The target is a DUF6457 domain-containing protein from Actinomycetes.

Target sequence: MRGDETEKMAAMNRWLDAVCAELEVDRSVMDANSAALLRLISDVAHGPSRPGAPLTAFLVGLAGASAPGPAAPAVGERIEKVSRLVESWPGAGAPA

Starting binder sequence: MSEDDEDDFLFTIGFILFAMAIAAMQGIDVDRLRERSMRFADKAFADDPDKDEIRRALKRLLDEAARIIEELRRRRS

Backbone model:
Amino acid sequence: MRGDETEKMAAMNRWLDAVCAELEVDRSVMDANSAALLRLISDVAHGPSRPGAPLTAFLVGLAGASAPGPAAPAVGERIEKVSRLVESWPGAGAPA
Amino acid sequence: MSEDDEDDFLFTIGFILFAMAIAAMQGIDVDRLRERSMRFADKAFADDPDKDEIRRALKRLLDEAARIIEELRRRRS
Repeated sequence: MRGDETEKMAAMNRWLDAVCAELEVDRSVMDANSAALLRLISDVAHGPSRPGAPLTAFLVGLAGASAPGPAAPAVGERIEKVSRLVESWPGAGAPA
Repeated sequence: MSEDDEDDFLFTIGFILFAMAIAAMQGIDVDRLRERSMRFADKAFADDPDKDEIRRALKRLLDEAARIIEELRRRRS
């Protein structure tokens, strides 16, 4: 049932709407970056560090939002930089 | 218990912390953001049998995020 993945993405989007509304965040930064951020969290959790994955998401958001200029592309650039770091990280499997 | 359930937890918490970082850089009060994040998680995981563990883990992460934000604001003020 290939529609199940589409339904999971729709549920995620409703969740993100609620998070952004609760925290008073403009949805546009989230929309521009949510797919790349989801992939980054997964890659960090399955490679360098599972417990570090949520803080990695925090740090790319913080660094991007701190940069001059519009936040959506600045965050996107930082997500890509950290994704490349994950790809080059030695011992990409987390130790048990 | 399952790795899929823990991945869902990590995604959820990661997005909350990401949104917190964006909102904080837009000038929203960090203590307000921490309180709202905890309240949101209490509702979202209300029926989860591990909700107390989830709540404690989220609180630790929000405390760390708040310290980082306050340090960044000090350096830029």

Nothing here has been tested in a lab: every structure and every effect on binding is a model's prediction.

## Candidate 1

What happens when the starting binder takes L to K at position 10, A to H at 21 and R to Y at 76?

Binding is predicted to weaken greatly, so the starting design remains the current lead. There, L10 lies against target R50 and P54, A21 against target F58, G61 and L62, and R76 hydrogen-bonds to the target's S66 backbone. The candidate has no reliable pose, so crowding by histidine or repulsion between lysine and target R50 are only possibilities.

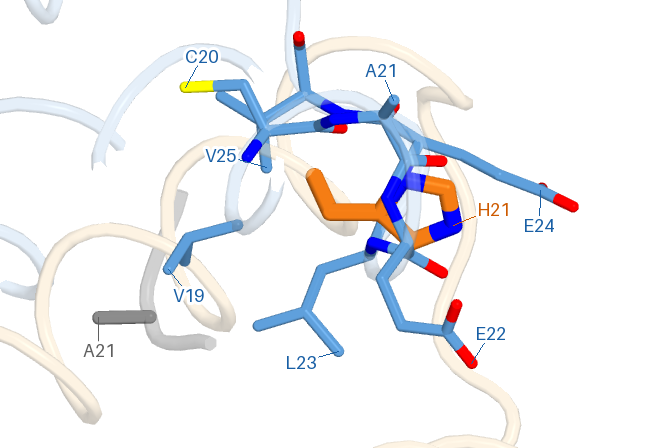
A21H laid onto the earlier pose near target V19 to V25, with the old side chain gray, the new orange and target residues blue. In every panel, a dashed line is a polar contact in that particular model; the text counts only contacts that most of the models share.

## Candidate 2

How do D to T at position 7, Q to R at 26 and F to W at 40 fare?

The calculation disfavors them. T7 gives up aspartate's hydrogen bond to target H46 and salt bridge to target R50. W40 keeps target W15 but loses A18, V19 and E22. These losses probably outweigh R26's new hydrogen bond to the target's E24 backbone.

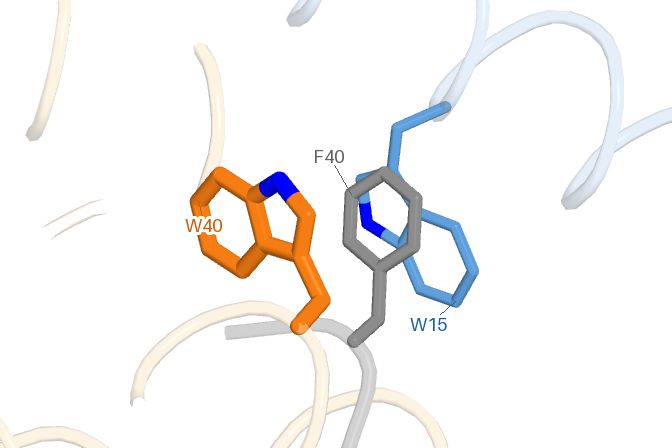
F40W beside target W15, with the old binder laid onto the new pose.

## Candidate 3

What about L to F at position 10, R to K at 32 and L to T at 61?

A weaker binder is expected. F10 adds target A45 to leucine's contacts, but K32 drops the salt bridge to target E24, and the shorter T61 holds target L55 without P54. Binder D7 also loses target R50, so the extra packing may not cover the cost.

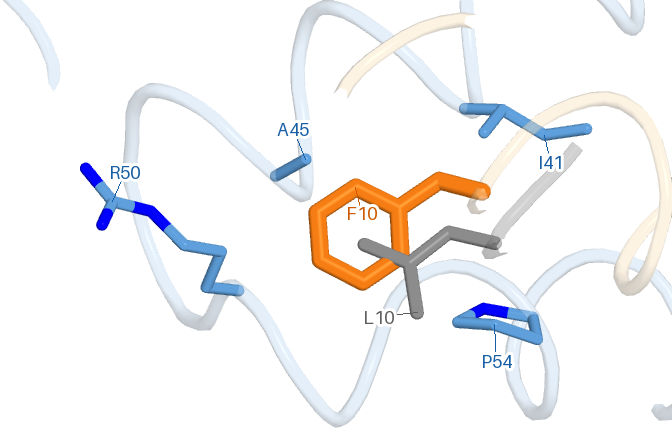
L10F with target I41, A45, R50 and P54.

## Candidate 4

Do L to D at position 10, A to Y at 65 and R to H at 76 help?

They are computed to be highly unfavorable. D10 trades packing on target R50 and P54 for a salt bridge to R50, and H76 loses target S66. Y65 reaches target L55 as well as F58, while binder L61 loses L55 and binder I68 loses F58, suggesting that the ring displaces its neighbors.

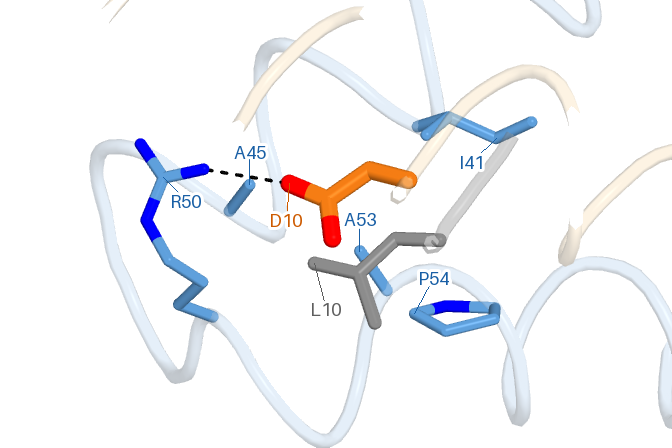
L10D with target I41, A45, R50, A53 and P54.

## Candidate 5

What follows from M to L at position 25 and A to L at 44?

The pair is predicted to weaken binding. Like methionine, L25 lies against target L62, A65 and S66, and position 44 has no stable target contact before or after. The contacts leave this result unexplained.

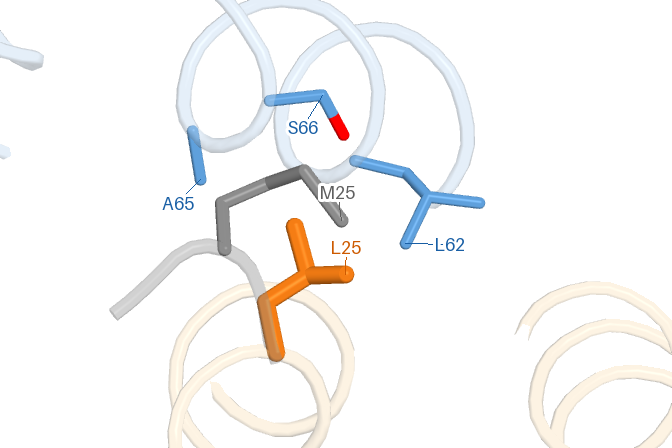
M25L with target L62, A65 and S66.

## Candidate 6

What is the effect of E to G at position 3 and R to Q at 36?

Predicted binding is about unchanged, and neither swap is kept. Loop position 3 makes no lasting target contact either way. R36, in the second helix, packs against target E22 and hydrogen-bonds to its backbone, whereas Q36 only grazes it, so that bond seems dispensable.

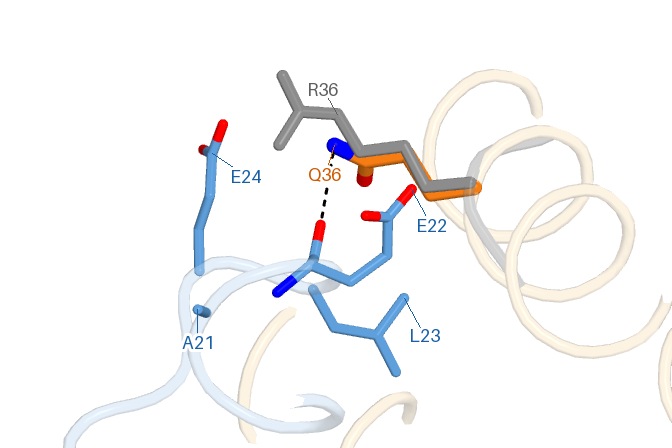
R36Q with target A21, E22, L23 and E24.

## Candidate 7

How does the binder take F to R at position 15, Q to N at 26 and R to K at 76?

It is expected to bind more weakly. F15, in the first helix, fills a largely nonpolar patch of target M12, L16, M30, S34, L37 and L38. Arginine hydrogen-bonds to S34 but loses M30 and L37, and its charge probably suits the patch poorly. Position 26 stays peripheral, and K76 loses target S66.

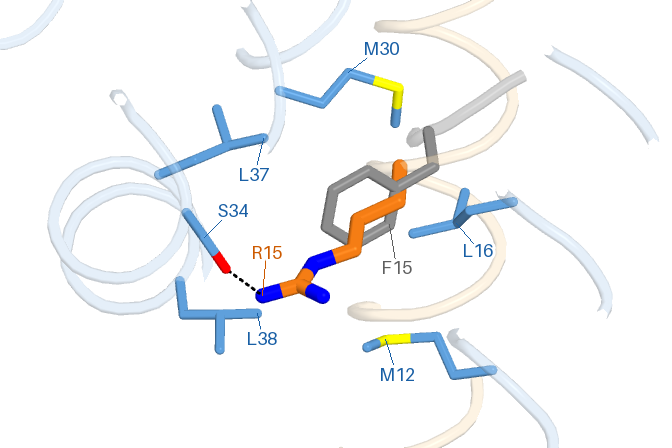
F15R with target M12, L16, M30, S34, L37 and L38.

## Candidate 8

Where do L to A at position 17, M to T at 25 and L to I at 33 lead?

This combination is disfavored by the calculation. A17 keeps target F58 but loses P54, T25 loses target L62, and I33 only brushes target L23, where leucine packed. Thinner nonpolar packing is a plausible cause, though no swap can be singled out.

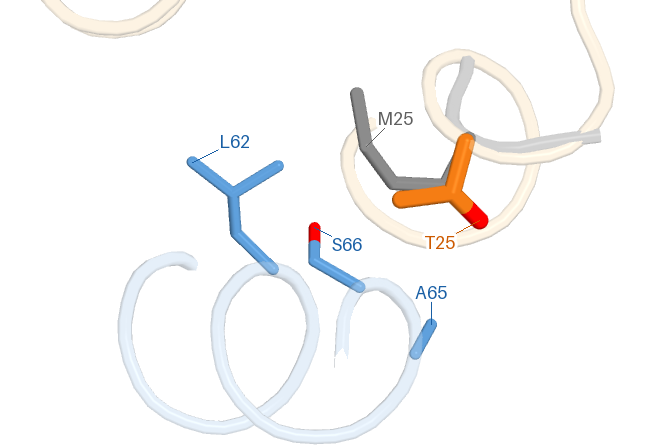
M25T with target L62, A65 and S66.

## Candidate 9

What comes of L to F at position 17, R to I at 36 and I to V at 68?

A much weaker binder is expected. F17 adds target L55 to P54 and F58, I36 exchanges target E22 for L23, and V68 no longer reaches target F58. The packing around F58 may be upset, but the contacts hardly explain so large a drop.

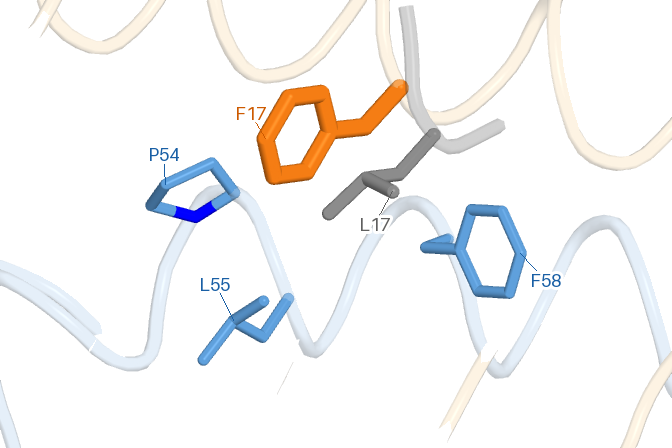
L17F with target P54, L55 and F58.

## Candidate 10

How does M to L at position 25 fare alongside I to A at 68?

The result is computed to be unfavorable. L25 again keeps methionine's partners, and A68, in the third helix, still touches target F58. Alanine presumably covers less of that ring, although the swap at 25, shared with candidate 5, could also be responsible.

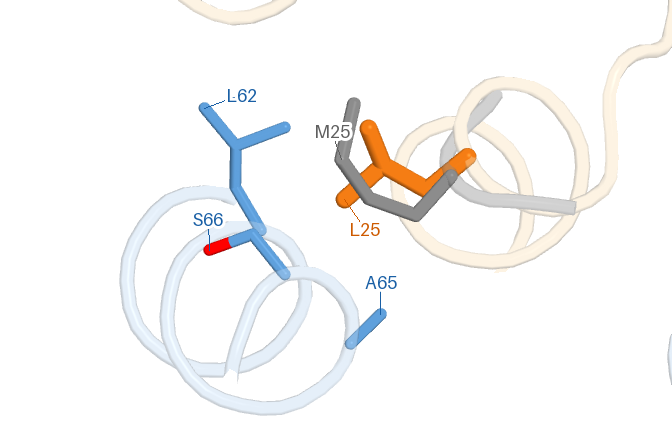
M25L with target L62, A65 and S66.

## Candidate 11

What do M to W at position 25 and I to M at 28 do?

They are predicted to weaken binding. W25 gains a hydrogen bond to the target's A65 backbone but leaves target L62, while loop residue M28 rests on target E24 as isoleucine did. The new bond may not repay the lost nonpolar contact.

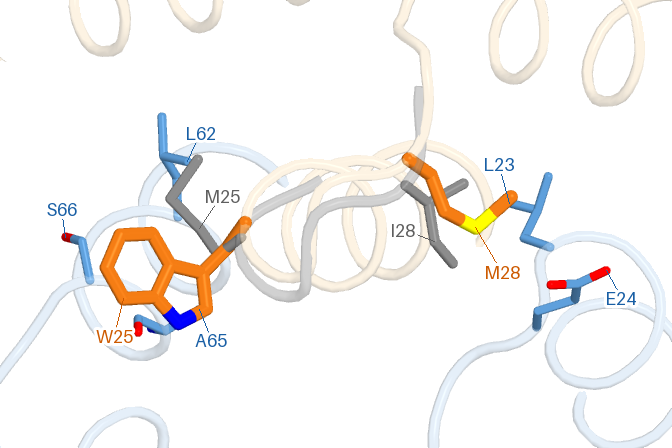
M25W and I28M with target L23, E24, L62, A65 and S66.

## Candidate 12

And L to M at position 10, F to W at 11 and L to H at 17?

The calculation strongly disfavors this candidate. M10 adds target A45, and W11 hydrogen-bonds to the target's L38 backbone but loses S42. H17 keeps target P54 and F58, though a polar ring probably suits them less than leucine. The salt bridge from binder D7 to target R50 also disappears.

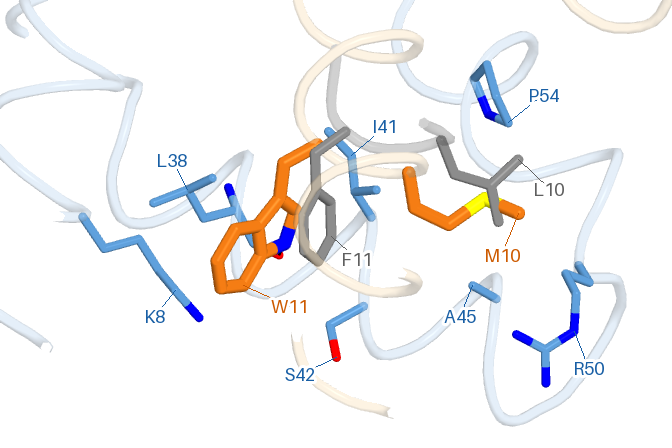
L10M and F11W with target K8, L38, I41, S42, A45, R50 and P54.

## Candidate 13

What results from R to K at position 32 and A to W at 65?

Binding is predicted to weaken sharply. In the current lead, R32 pairs with target E24 and A65 sits against target F58, but this candidate cannot be placed with confidence. Together with the tyrosine in candidate 4, it suggests that position 65 lacks room for a large ring.

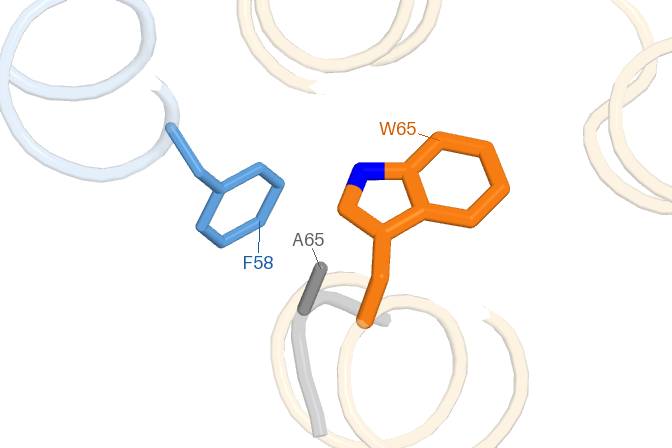
A65W beside target F58.

## Candidate 14

How do E to R at position 6 and T to I at 12 compare?

They are predicted to strengthen binding, and this candidate becomes the current lead. Loop residue R6 gives up glutamate's salt bridge and only skims target R50. I12 meets target W15 as threonine did, but its wholly nonpolar side chain plausibly suits that ring better. Neither swap is tested alone.

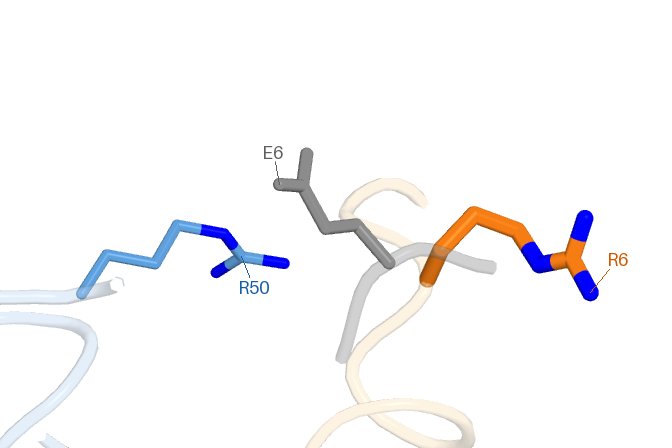
E6R beside target R50.

## Candidate 15

What if the current lead takes M to A at position 25, F to L at 40 and L to W at 72?

A stronger binder is expected, and all three swaps join R6 and I12 in the current lead. A25 retains only target A65, while W72 keeps target L62 and adds packing and a hydrogen bond with S66, perhaps taking over from methionine. L40 keeps phenylalanine's partners and adds target L23, which binder A19 gains and binder L33 loses. The credit cannot be divided among the swaps.

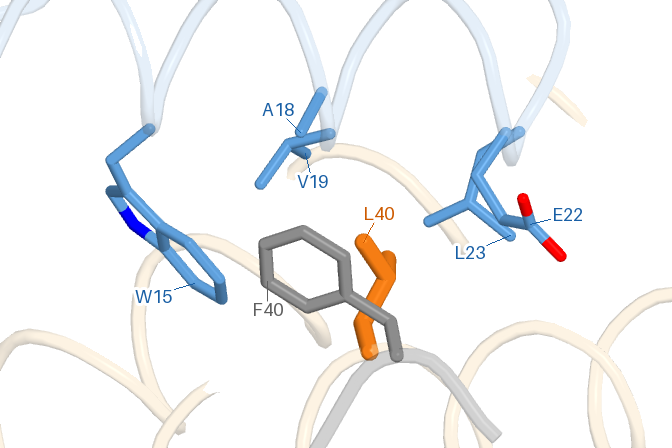
F40L with target W15, A18, V19, E22 and L23.

## Candidate 16

What do A to G at position 19 and A to G at 21 bring?

The pair is computed to be very unfavorable and is dropped. G19 loses target L23, and G21 scarcely reaches target F58, G61 and L62, where alanine nestled. The pose shifts, and binder D5, D7 and L10 lose their contacts with target R50. Glycine removes the packing methyl groups and probably loosens the first helix too.

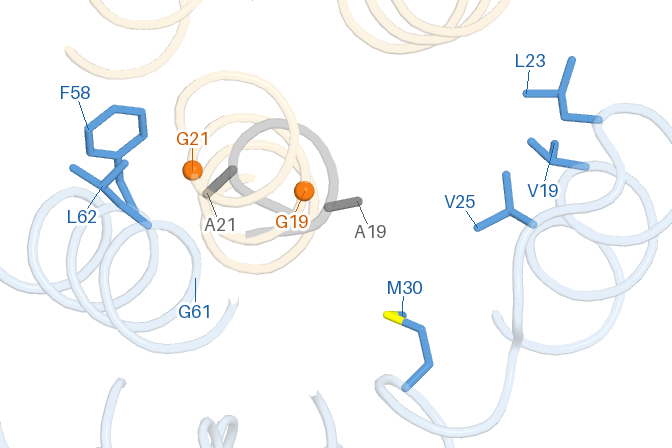
A19G and A21G with target V19, L23, V25, M30, F58, G61 and L62.

## Candidate 17

What changes with K to R at position 43 and E to R at 70?

The calculation sees little difference, and the current lead stands. Neither original residue holds the target. R43 just grazes target A18 and E22, and R70 forms no stable contact, which probably explains the indifference.

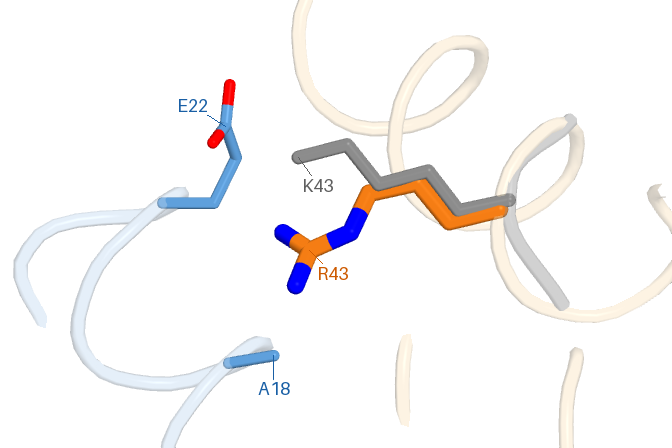
K43R with target A18 and E22.

## What the target wants

The best design is candidate 15, which also carries the swaps of candidate 14. Its interface is modelled with confidence, and it is predicted to bind far more strongly than the starting design.

Final binder sequence: MSEDDRDDFLFIIGFILFAMAIAAAQGIDVDRLRERSMRLADKAFADDPDKDEIRRALKRLLDEAARIIEEWRRRRS

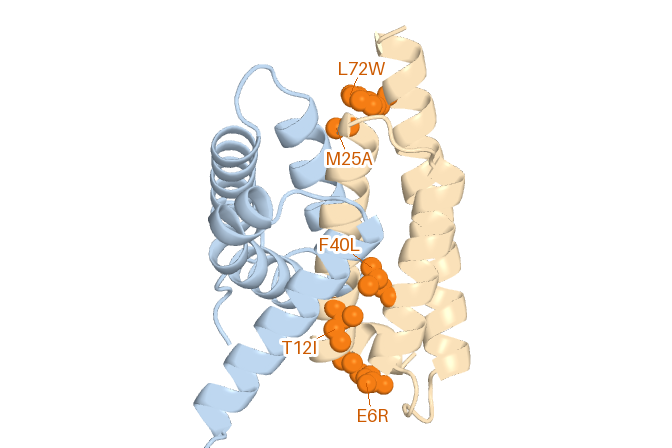
The final complex, with the target pale blue, the binder pale orange and side chains that differ from the start as orange spheres.

The predictions favor a nonpolar core on the binder's first helix, though every lesson comes from combined swaps. Binder F11, F15 and F18 cover the patch around target M30, L37, L38 and I41, while binder L10 and L17 meet target P54. Aliphatic residues at binder positions 12, 16 and 40 suit target W15. Target F58 is surrounded by medium-sized nonpolar residues at binder positions 17, 68 and 69 and alanines at 21 and 65. Binder A19 touches target L23, and A25 with W72 suits the stretch from target L62 to S66.

At the edges, the favored designs keep salt bridges from binder D7 to target R50 and from binder R32 to target E24. The predictions argue against charged or polar residues at binder positions 10, 15 and 17, large rings at 21 and 65, glycines at 19 and 21 together, and shortening I68. An added hydrogen bond or salt bridge is seldom favored when nonpolar packing is lost with it.